User: The target is alcohol dehydrogenase [NADP(+)].

Target sequence: LVRALGLSNFNRRQIDDVLSVASVRPAVLQVECHPYLVQNELIAHCQAHGLEVTAYSPLGSFDRAWRDPDEPVLLEEPVVLALAEKYGRSPAQILLRWQVQRKVICIPKSVTPSRILQNIQVFDFTISPEEMKQLDALNKNLRYIVPLLKVDGRKIPRDAGHPLYPFNDPY

Starting binder sequence: QLLRILRRQINVQPEADEKGKFKDAEITGEDISEEEKKEILELVREFAKNFKFLPGYQLFVVDYEDN

A model of the two together, with the target as the first chain:
Amino acid sequence: LVRALGLSNFNRRQIDDVLSVASVRPAVLQVECHPYLVQNELIAHCQAHGLEVTAYSPLGSFDRAWRDPDEPVLLEEPVVLALAEKYGRSPAQILLRWQVQRKVICIPKSVTPSRILQNIQVFDFTISPEEMKQLDALNKNLRYIVPLLKVDGRKIPRDAGHPLYPFNDPY
Amino acid sequence: QLLRILRRQINVQPEADEKGKFKDAEITGEDISEEEKKEILELVREFAKNFKFLPGYQLFVVDYEDN
């Protein structure tokens, strides 16, 4: 077994602060990542500094217990559905293959080990570079997982006023 | 490539004093023993040696299979 320290939901500036001073170097950053929140600049920064990136909610949190009825449903995205039809794969397989081609780790929440990506069969086809760009272009900086407060029937981020809240910076 | 096998992920919520000096951590996850919690706490304490914790920082620990 190899034990590694990870950072969750840090932005670039917070990552740089840690890397400048920490006695134990973190190995991985975990952030929400999918075609509606592509994270290209953050991922490039991490990878250039030897930090692996793990995507949570790679399928867009479709099984979340609470859900805004107006939010787009990633698994129903027309570009994803069209690629799924073209390649003879499921929409989930398209989304996971997109992460594989970007060298981003996808780890299923709450399970288990081990072989889930191998069992999904996402290593035996390749999305074209143009189609990868189509997926990247779906970005709308949409975070499905943000702690929210309900105020007067509206949802606001719980910690958005905190000076170290990570999601006010561009990345 | 992306075939590192994750055995589990362990959540670490650090607690620090008003100067940001590490005090303790709440360590949660499935199948974690008290002895393992102590090991993870020591790892976080070493990480925190020269590091100032600010409110809202979240950490985790992952265990991978070694090849």

Advisor: All structures and outcomes here come from computation, so they are plausible predictions that no measurement has confirmed.

User: As a first step, does E46Q/L54V reduce the binder's predicted affinity for the target?

Advisor: No, it leaves it about as is. In the binder's helix, Glu46 packs on target Val24, whereas Gln46 makes a backbone hydrogen bond to target Ser23. In a binder loop, Val54 keeps leucine's contact with target Leu164, so a smaller hydrophobic residue seems adequate. The starting design remains the template, the best design so far, on which each step builds.

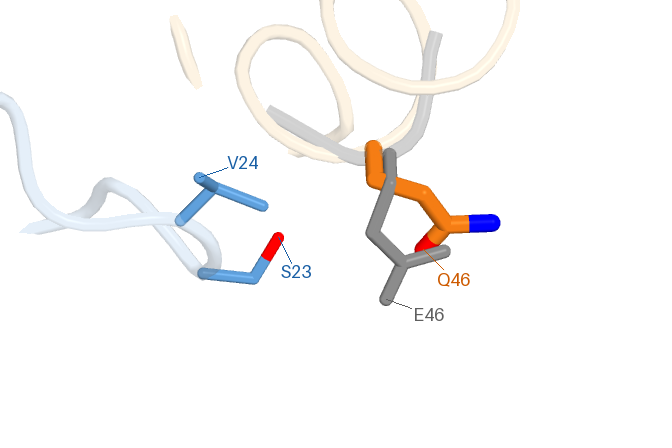
E46Q beside target Ser23 and Val24, with the old side chain gray, the new one orange and target residues blue. Throughout, dashed lines are the polar contacts of just the one model drawn; the discussion ignores those that don't recur across predictions.

User: If E36L/E39V were the only difference from the template, would predicted binding remain the same?

Advisor: No, it would decrease. Helix position 36 only grazes target Arg3 with either side chain, but binder Glu39 forms a salt bridge with that arginine, and Val39 finds no steady partner. The lost charge pair is the likelier cause, though the mutations come together.

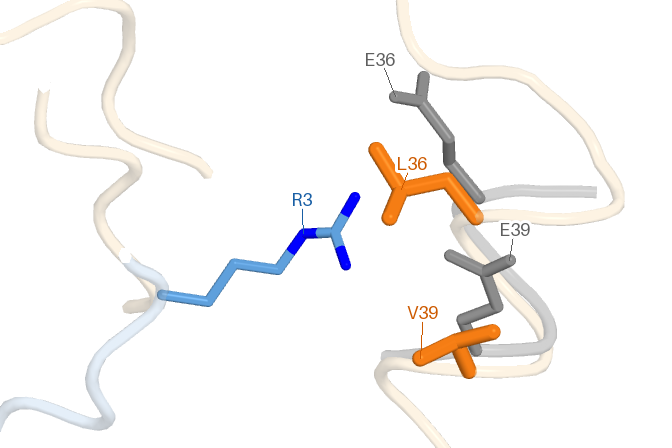
E36L/E39V near target Arg3.

User: Does the L2Y/F60L variant outperform the template in modelled binding?

Advisor: No, they perform alike, so the template stays. Binder position 2 is marginal before and after. Binder Phe60 lies in a strand, hydrogen-bonding backbone to backbone with target Gly6 and covering target Gly6, Leu7, Ser8, Val28 and Gln30. Leu60 loses Leu7 and Val28 but keeps the rest, which apparently suffices.

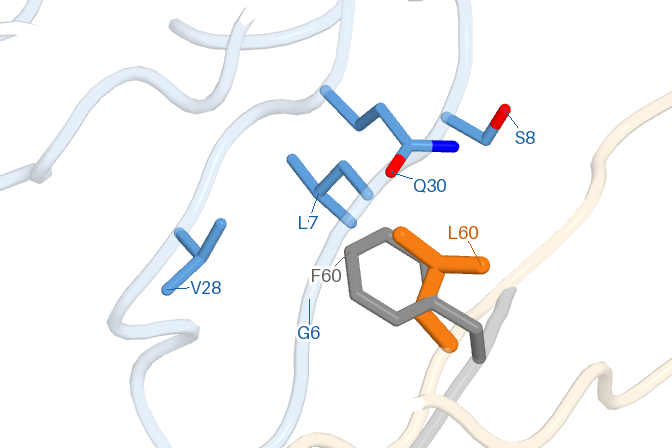
F60L against target Gly6, Leu7, Ser8, Val28 and Gln30.

User: Does R7L/V62A reduce the predicted affinity?

Advisor: No, it raises it, and this variant becomes the template. Both positions lie in binder strands. Arg7 packs on target Leu1, which Leu7 hardly reaches. Ala62 gives up valine's packing on target Ala4 but keeps the backbone hydrogen bond to it. These thinner contacts don't explain the gain.

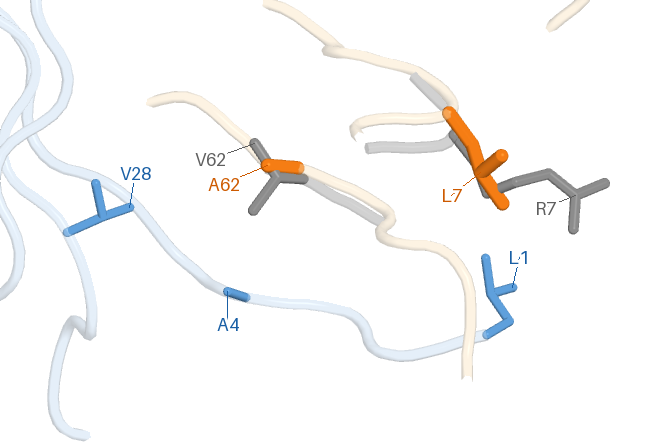
V62A and R7L with target Leu1, Ala4 and Val28.

User: With E39L/L43I as the only change, would predicted binding hold steady?

Advisor: No, it would fall. Binder Leu39 cannot make the salt bridge to target Arg3. One helical turn along, Leu43 rests on target Val24, while Ile43, branched closer to the backbone, only brushes it. Either loss could matter, but replacing Glu39 with a hydrophobic residue again accompanies a decline.

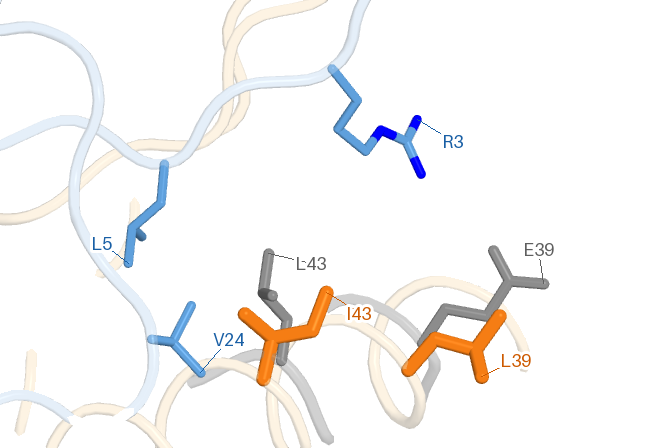
L43I and E39L near target Arg3, Leu5 and Val24.

User: Is the F60E/A62L variant expected to outperform the template?

Advisor: No, it is predicted to bind far more weakly, and the pose shifts. Binder Glu60 hydrogen-bonds to target Gln30 but loses the ring's packing on target Leu7, Ser8 and Val28, while binder Leu62 now reaches Val28. Leucine at 60 sheds some of the same contacts harmlessly, so I suspect the charge on a partly hydrophobic surface, or the extra bulk at 62.

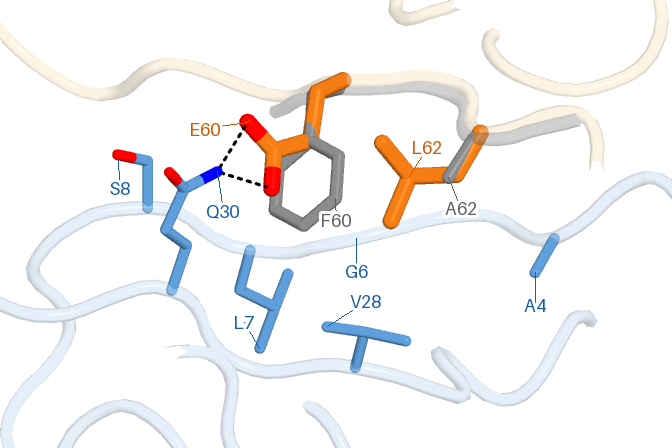
F60E/A62L beside target Ala4, Gly6, Leu7, Ser8, Val28 and Gln30.

User: Does F51V/Q58E lower the computed affinity?

Advisor: No, it raises it, and both mutations enter the template. In the binder's loop, Phe51 packs on target Val18 and Val21, whereas Val51 sits on target Ala22. Glu58 keeps glutamine's backbone hydrogen bond with target Ser8. Nearby, binder Glu46, Asn50 and Pro55 gain contacts with target Ser23, Val21 and Leu164, respectively. The loop may settle more snugly, but neither mutation can be credited alone.

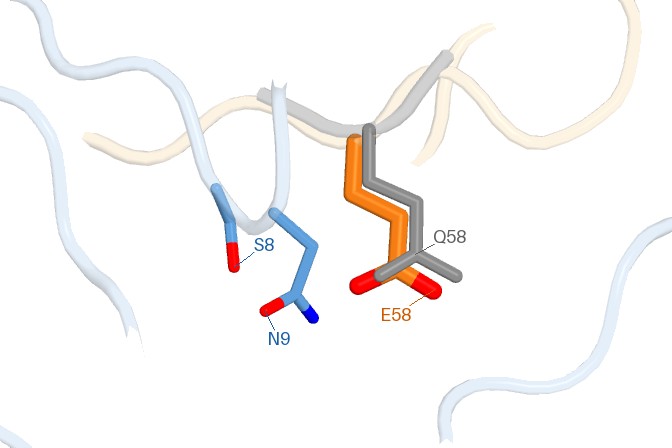
Q58E next to target Ser8 and Asn9.

User: If only P55M/F60Q were added, would predicted binding stay the same?

Advisor: No, it would drop sharply, and the binder can no longer be placed reliably. In the template, Pro55 packs on target Leu164 and Phe60 covers the target strand around Gly6. Methionine removes proline's backbone restraint and glutamine makes position 60 polar. Either could unsettle the interface, but the new contacts are unknown.

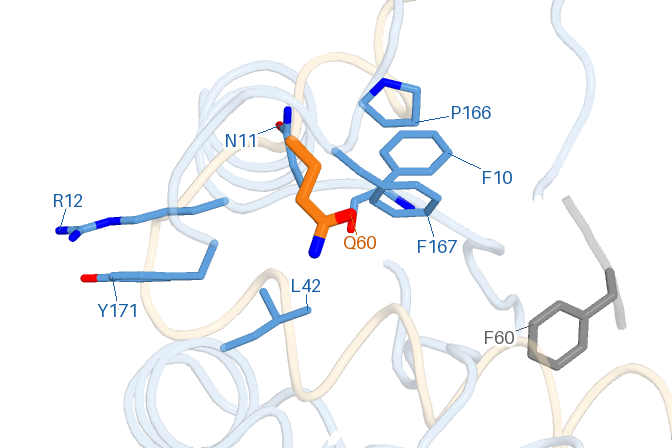
F60Q, with the variant laid onto the earlier design's pose, shown with target residues including Phe10, Asn11 and Arg12.

User: Does the Q9M/L54P variant beat the template in predicted binding?

Advisor: No, it underperforms, despite new packing. Binder Met9 settles on target Ile107, which Gln9 only skims, and Pro54 trades target Leu164 for Phe10, Gln14 and Pro166. However, binder Glu39 loses its salt bridge, and binder Tyr57 and Phe60 lose target Gln14 and Leu7, respectively. Proline may reshape the loop at the expense of contacts elsewhere.

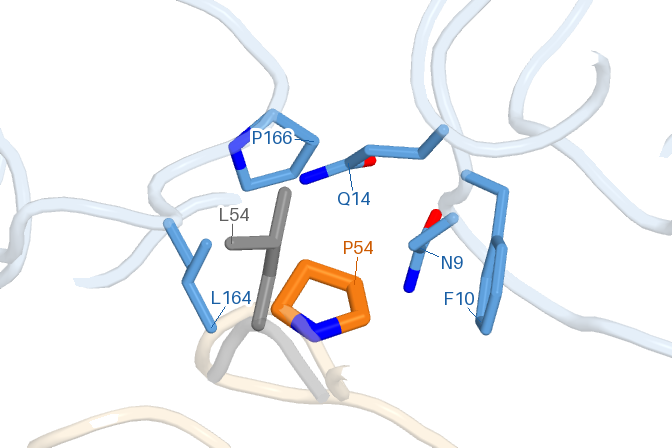
L54P, with the old binder laid onto the new pose, near target Asn9, Phe10, Gln14, Leu164 and Pro166.

User: Does D24S/G56S reduce the expected affinity?

Advisor: No, it raises it, making this the new template. Binder position 24 has no steady target contact either way. In the loop, Gly56 grazes target Leu149, and Ser56 also lightly touches target Gln14, Leu164 and Pro166. Binder Ile40 and Leu43 gain packing on target Arg3, and binder Leu54 on Gln14, although binder Glu46 loses a hydrogen bond to target Ser23. The benefit may be indirect, perhaps through a less flexible loop.

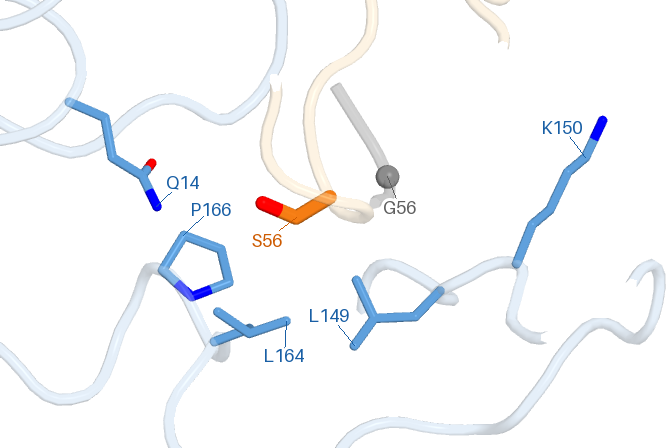
G56S among target Gln14, Leu149, Lys150, Leu164 and Pro166.

User: Would predicted binding be unchanged if L43I/Y57H were the sole difference?

Advisor: No, it would decrease. Binder Ile43 loses leucine's packing on target Arg3 and scarcely reaches target Val24. Binder Tyr57 spans target Phe10, Gln14 and Val18, while the smaller His57 keeps Phe10 and hydrogen-bonds to Gln14 but loses Val18. The salt bridge to Arg3 also passes from binder Glu39 to Glu36. Poorer hydrophobic coverage is a plausible cause.

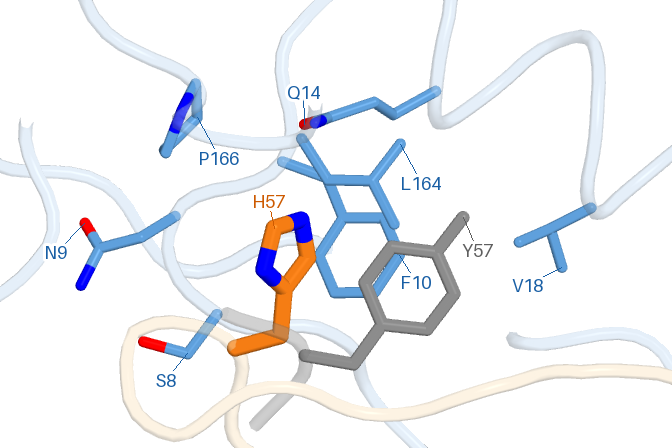
Y57H with target residues including Phe10, Gln14 and Val18.

User: Does the L2F/E58N variant outperform the template in the predictions?

Advisor: No, it falls far short, with no trustworthy pose. In the template, binder Leu2 just brushes target Lys103, and binder Glu58 bonds to target Ser8 through the backbone. Asparagine could in principle keep that bond, and an aromatic residue at position 2 is tolerated earlier, so the contacts leave this unexplained.

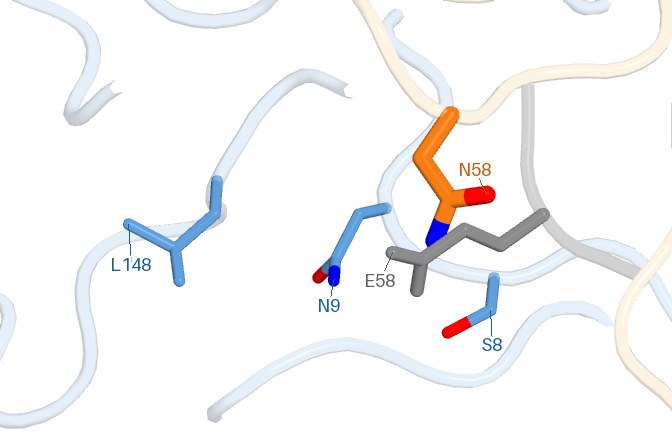
E58N, with the variant laid onto the earlier design's pose, near target Ser8, Asn9 and Leu148.

User: Does I5V/N50H weaken the modelled affinity?

Advisor: No, it leaves it much as is, and the template stands. Both are binder loop positions. Ile5 packs on target Ser114, while the shorter Val5 only skims Ser114 and Gln118. His50 packs on target Val21 just as Asn50 does. Both sites seem to tolerate modest changes in size.

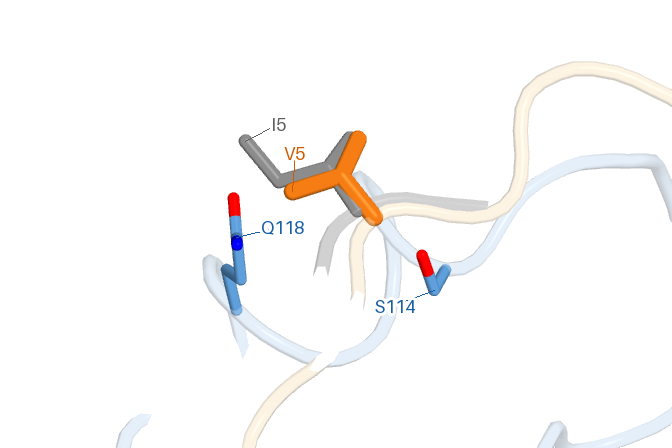
I5V beside target Ser114 and Gln118.

User: If P55W/F60W were the only difference, would computed binding remain the same?

Advisor: No, it would decrease greatly. Binder Trp55 leaves target Leu164 for Asp159 and His162. Binder Trp60 keeps phenylalanine's contacts and adds hydrogen bonds to target Ser8 and the Leu7 backbone. Yet binder Gln9 loses its hydrogen bond to target Gln30, and binder Leu43 and Leu54 lose packing. The bulky rings may displace their neighbors, though their individual effects can't be separated.

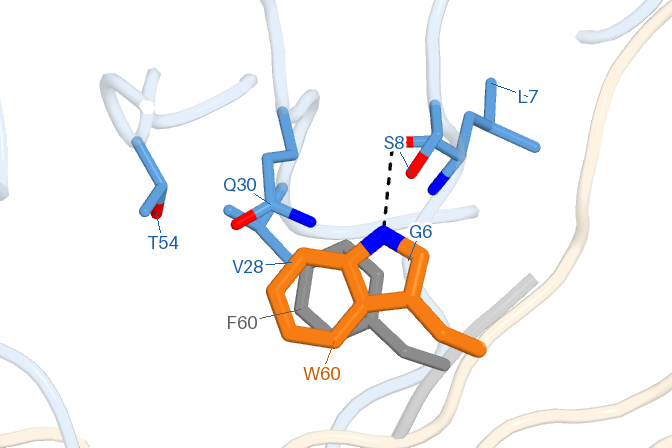
F60W against target Gly6, Leu7, Ser8, Val28, Gln30 and Thr54.

User: Is the L54T/D66E variant predicted to bind better than the template?

Advisor: No, they perform alike, so it isn't kept. Binder Thr54 packs on target Leu164 where Leu54 packs on Gln14, and binder Ser56 gains a hydrogen bond to Gln14, which may compensate. Near the binder's end, Glu66 keeps aspartate's contact with target Val2.

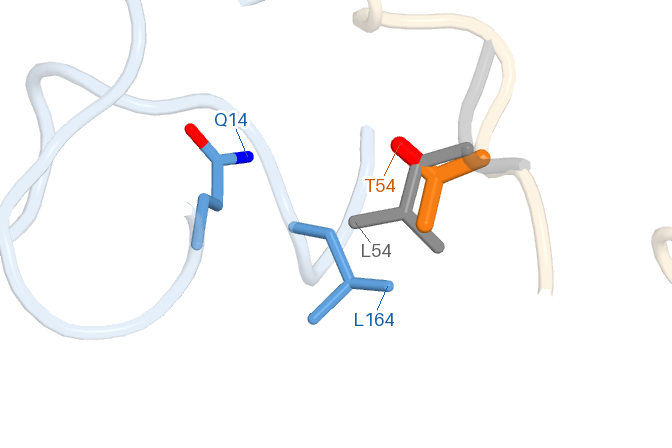
L54T between target Gln14 and Leu164.

User: Does L6H/I40V reduce the predicted affinity?

Advisor: Yes, it reduces it. In a binder loop, Leu6 packs on target Ile107 and Pro113, but the more polar His6 keeps only Ile107. In the helix, Val40 hardly reaches target Arg3, which Ile40 packs against, and binder Leu43 loses that contact too. Both mutations thin the nonpolar packing, which probably outweighs a new salt bridge from binder Glu36 to Arg3.

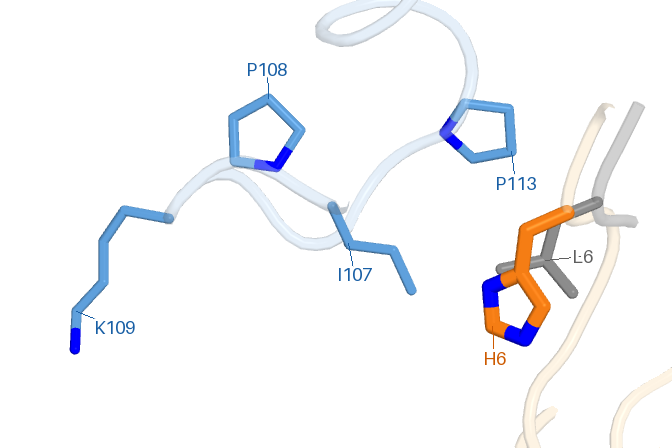
L6H near target Ile107, Pro108, Lys109 and Pro113.

User: With I5R/K23I alone, would expected binding stay level?

Advisor: No, it would fall steeply, leaving no dependable pose. Binder Ile5 packs on target Ser114, and a long, charged arginine may fit poorly where valine is tolerated. Binder Lys23 has no steady target contact, but replacing it could affect the binder's own fold. The cause remains uncertain.

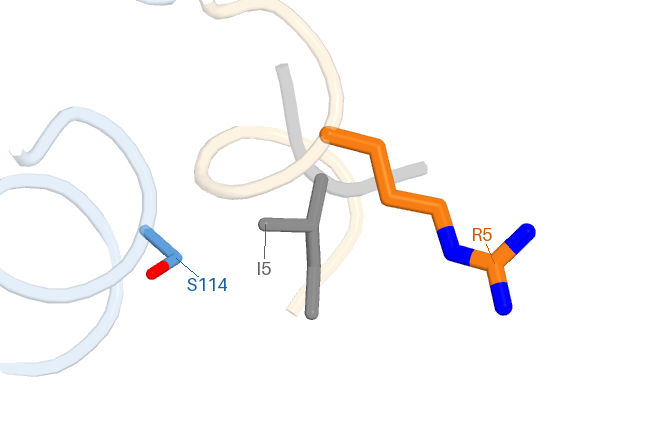
I5R, with the variant laid onto the earlier design's pose, beside target Ser114.

User: Which design is best overall?

Advisor: The template carrying R7L/V62A, F51V/Q58E and D24S/G56S. It is predicted to bind far better than the starting design, with a confidently modelled interface.

Final binder sequence: QLLRILLRQINVQPEADEKGKFKSAEITGEDISEEEKKEILELVREFAKNVKFLPSYELFVADYEDN

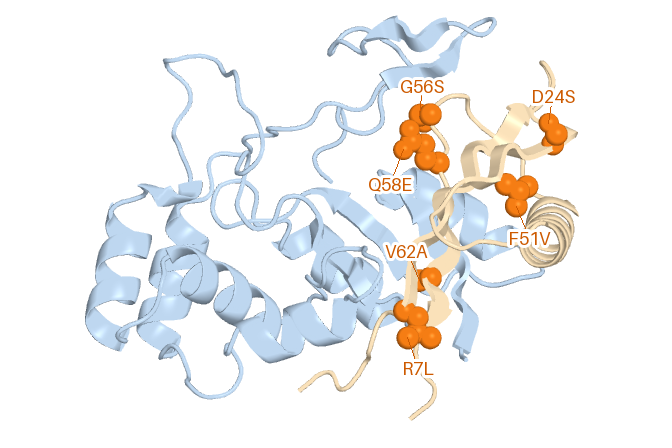
The final complex, with the target pale blue, the binder pale orange and side chains that differ from the start as orange spheres.

User: What does this target want from a binder?

Advisor: The predictions favor backbone pairing, with binder Glu58, Phe60, Ala62 and Tyr64 bonding to target Ser8, Gly6, Ala4 and Val2, respectively. Position 60 appears to suit a medium-sized hydrophobic residue, phenylalanine or leucine, and alanine is enough at 62.

Around target Arg3, they favor salt bridges from binder Glu39 and Asp63, with packing from Ile40 and Leu43. Binder Phe47 covers the hydrophobic patch around target Val18, Ala22 and Val24, while binder Tyr57 spans target Phe10, Gln14 and Val18. The binder's loops do well with nonpolar residues at 5, 6 and 51, proline at 55 and serine at 56. Position 54 accepts leucine, valine or threonine.

Since every step pairs mutations, the warnings are inferences. The predictions most consistently disfavor hydrophobic replacements for Glu39, isoleucine at 43, and polar or oversized residues at 60, the last always tried alongside changes at 55 or 62. Pro54, His6, Val40, His57, Asn58 and Arg5 in the binder also call for caution. Added contacts are no guarantee of better predicted binding when established ones are lost elsewhere.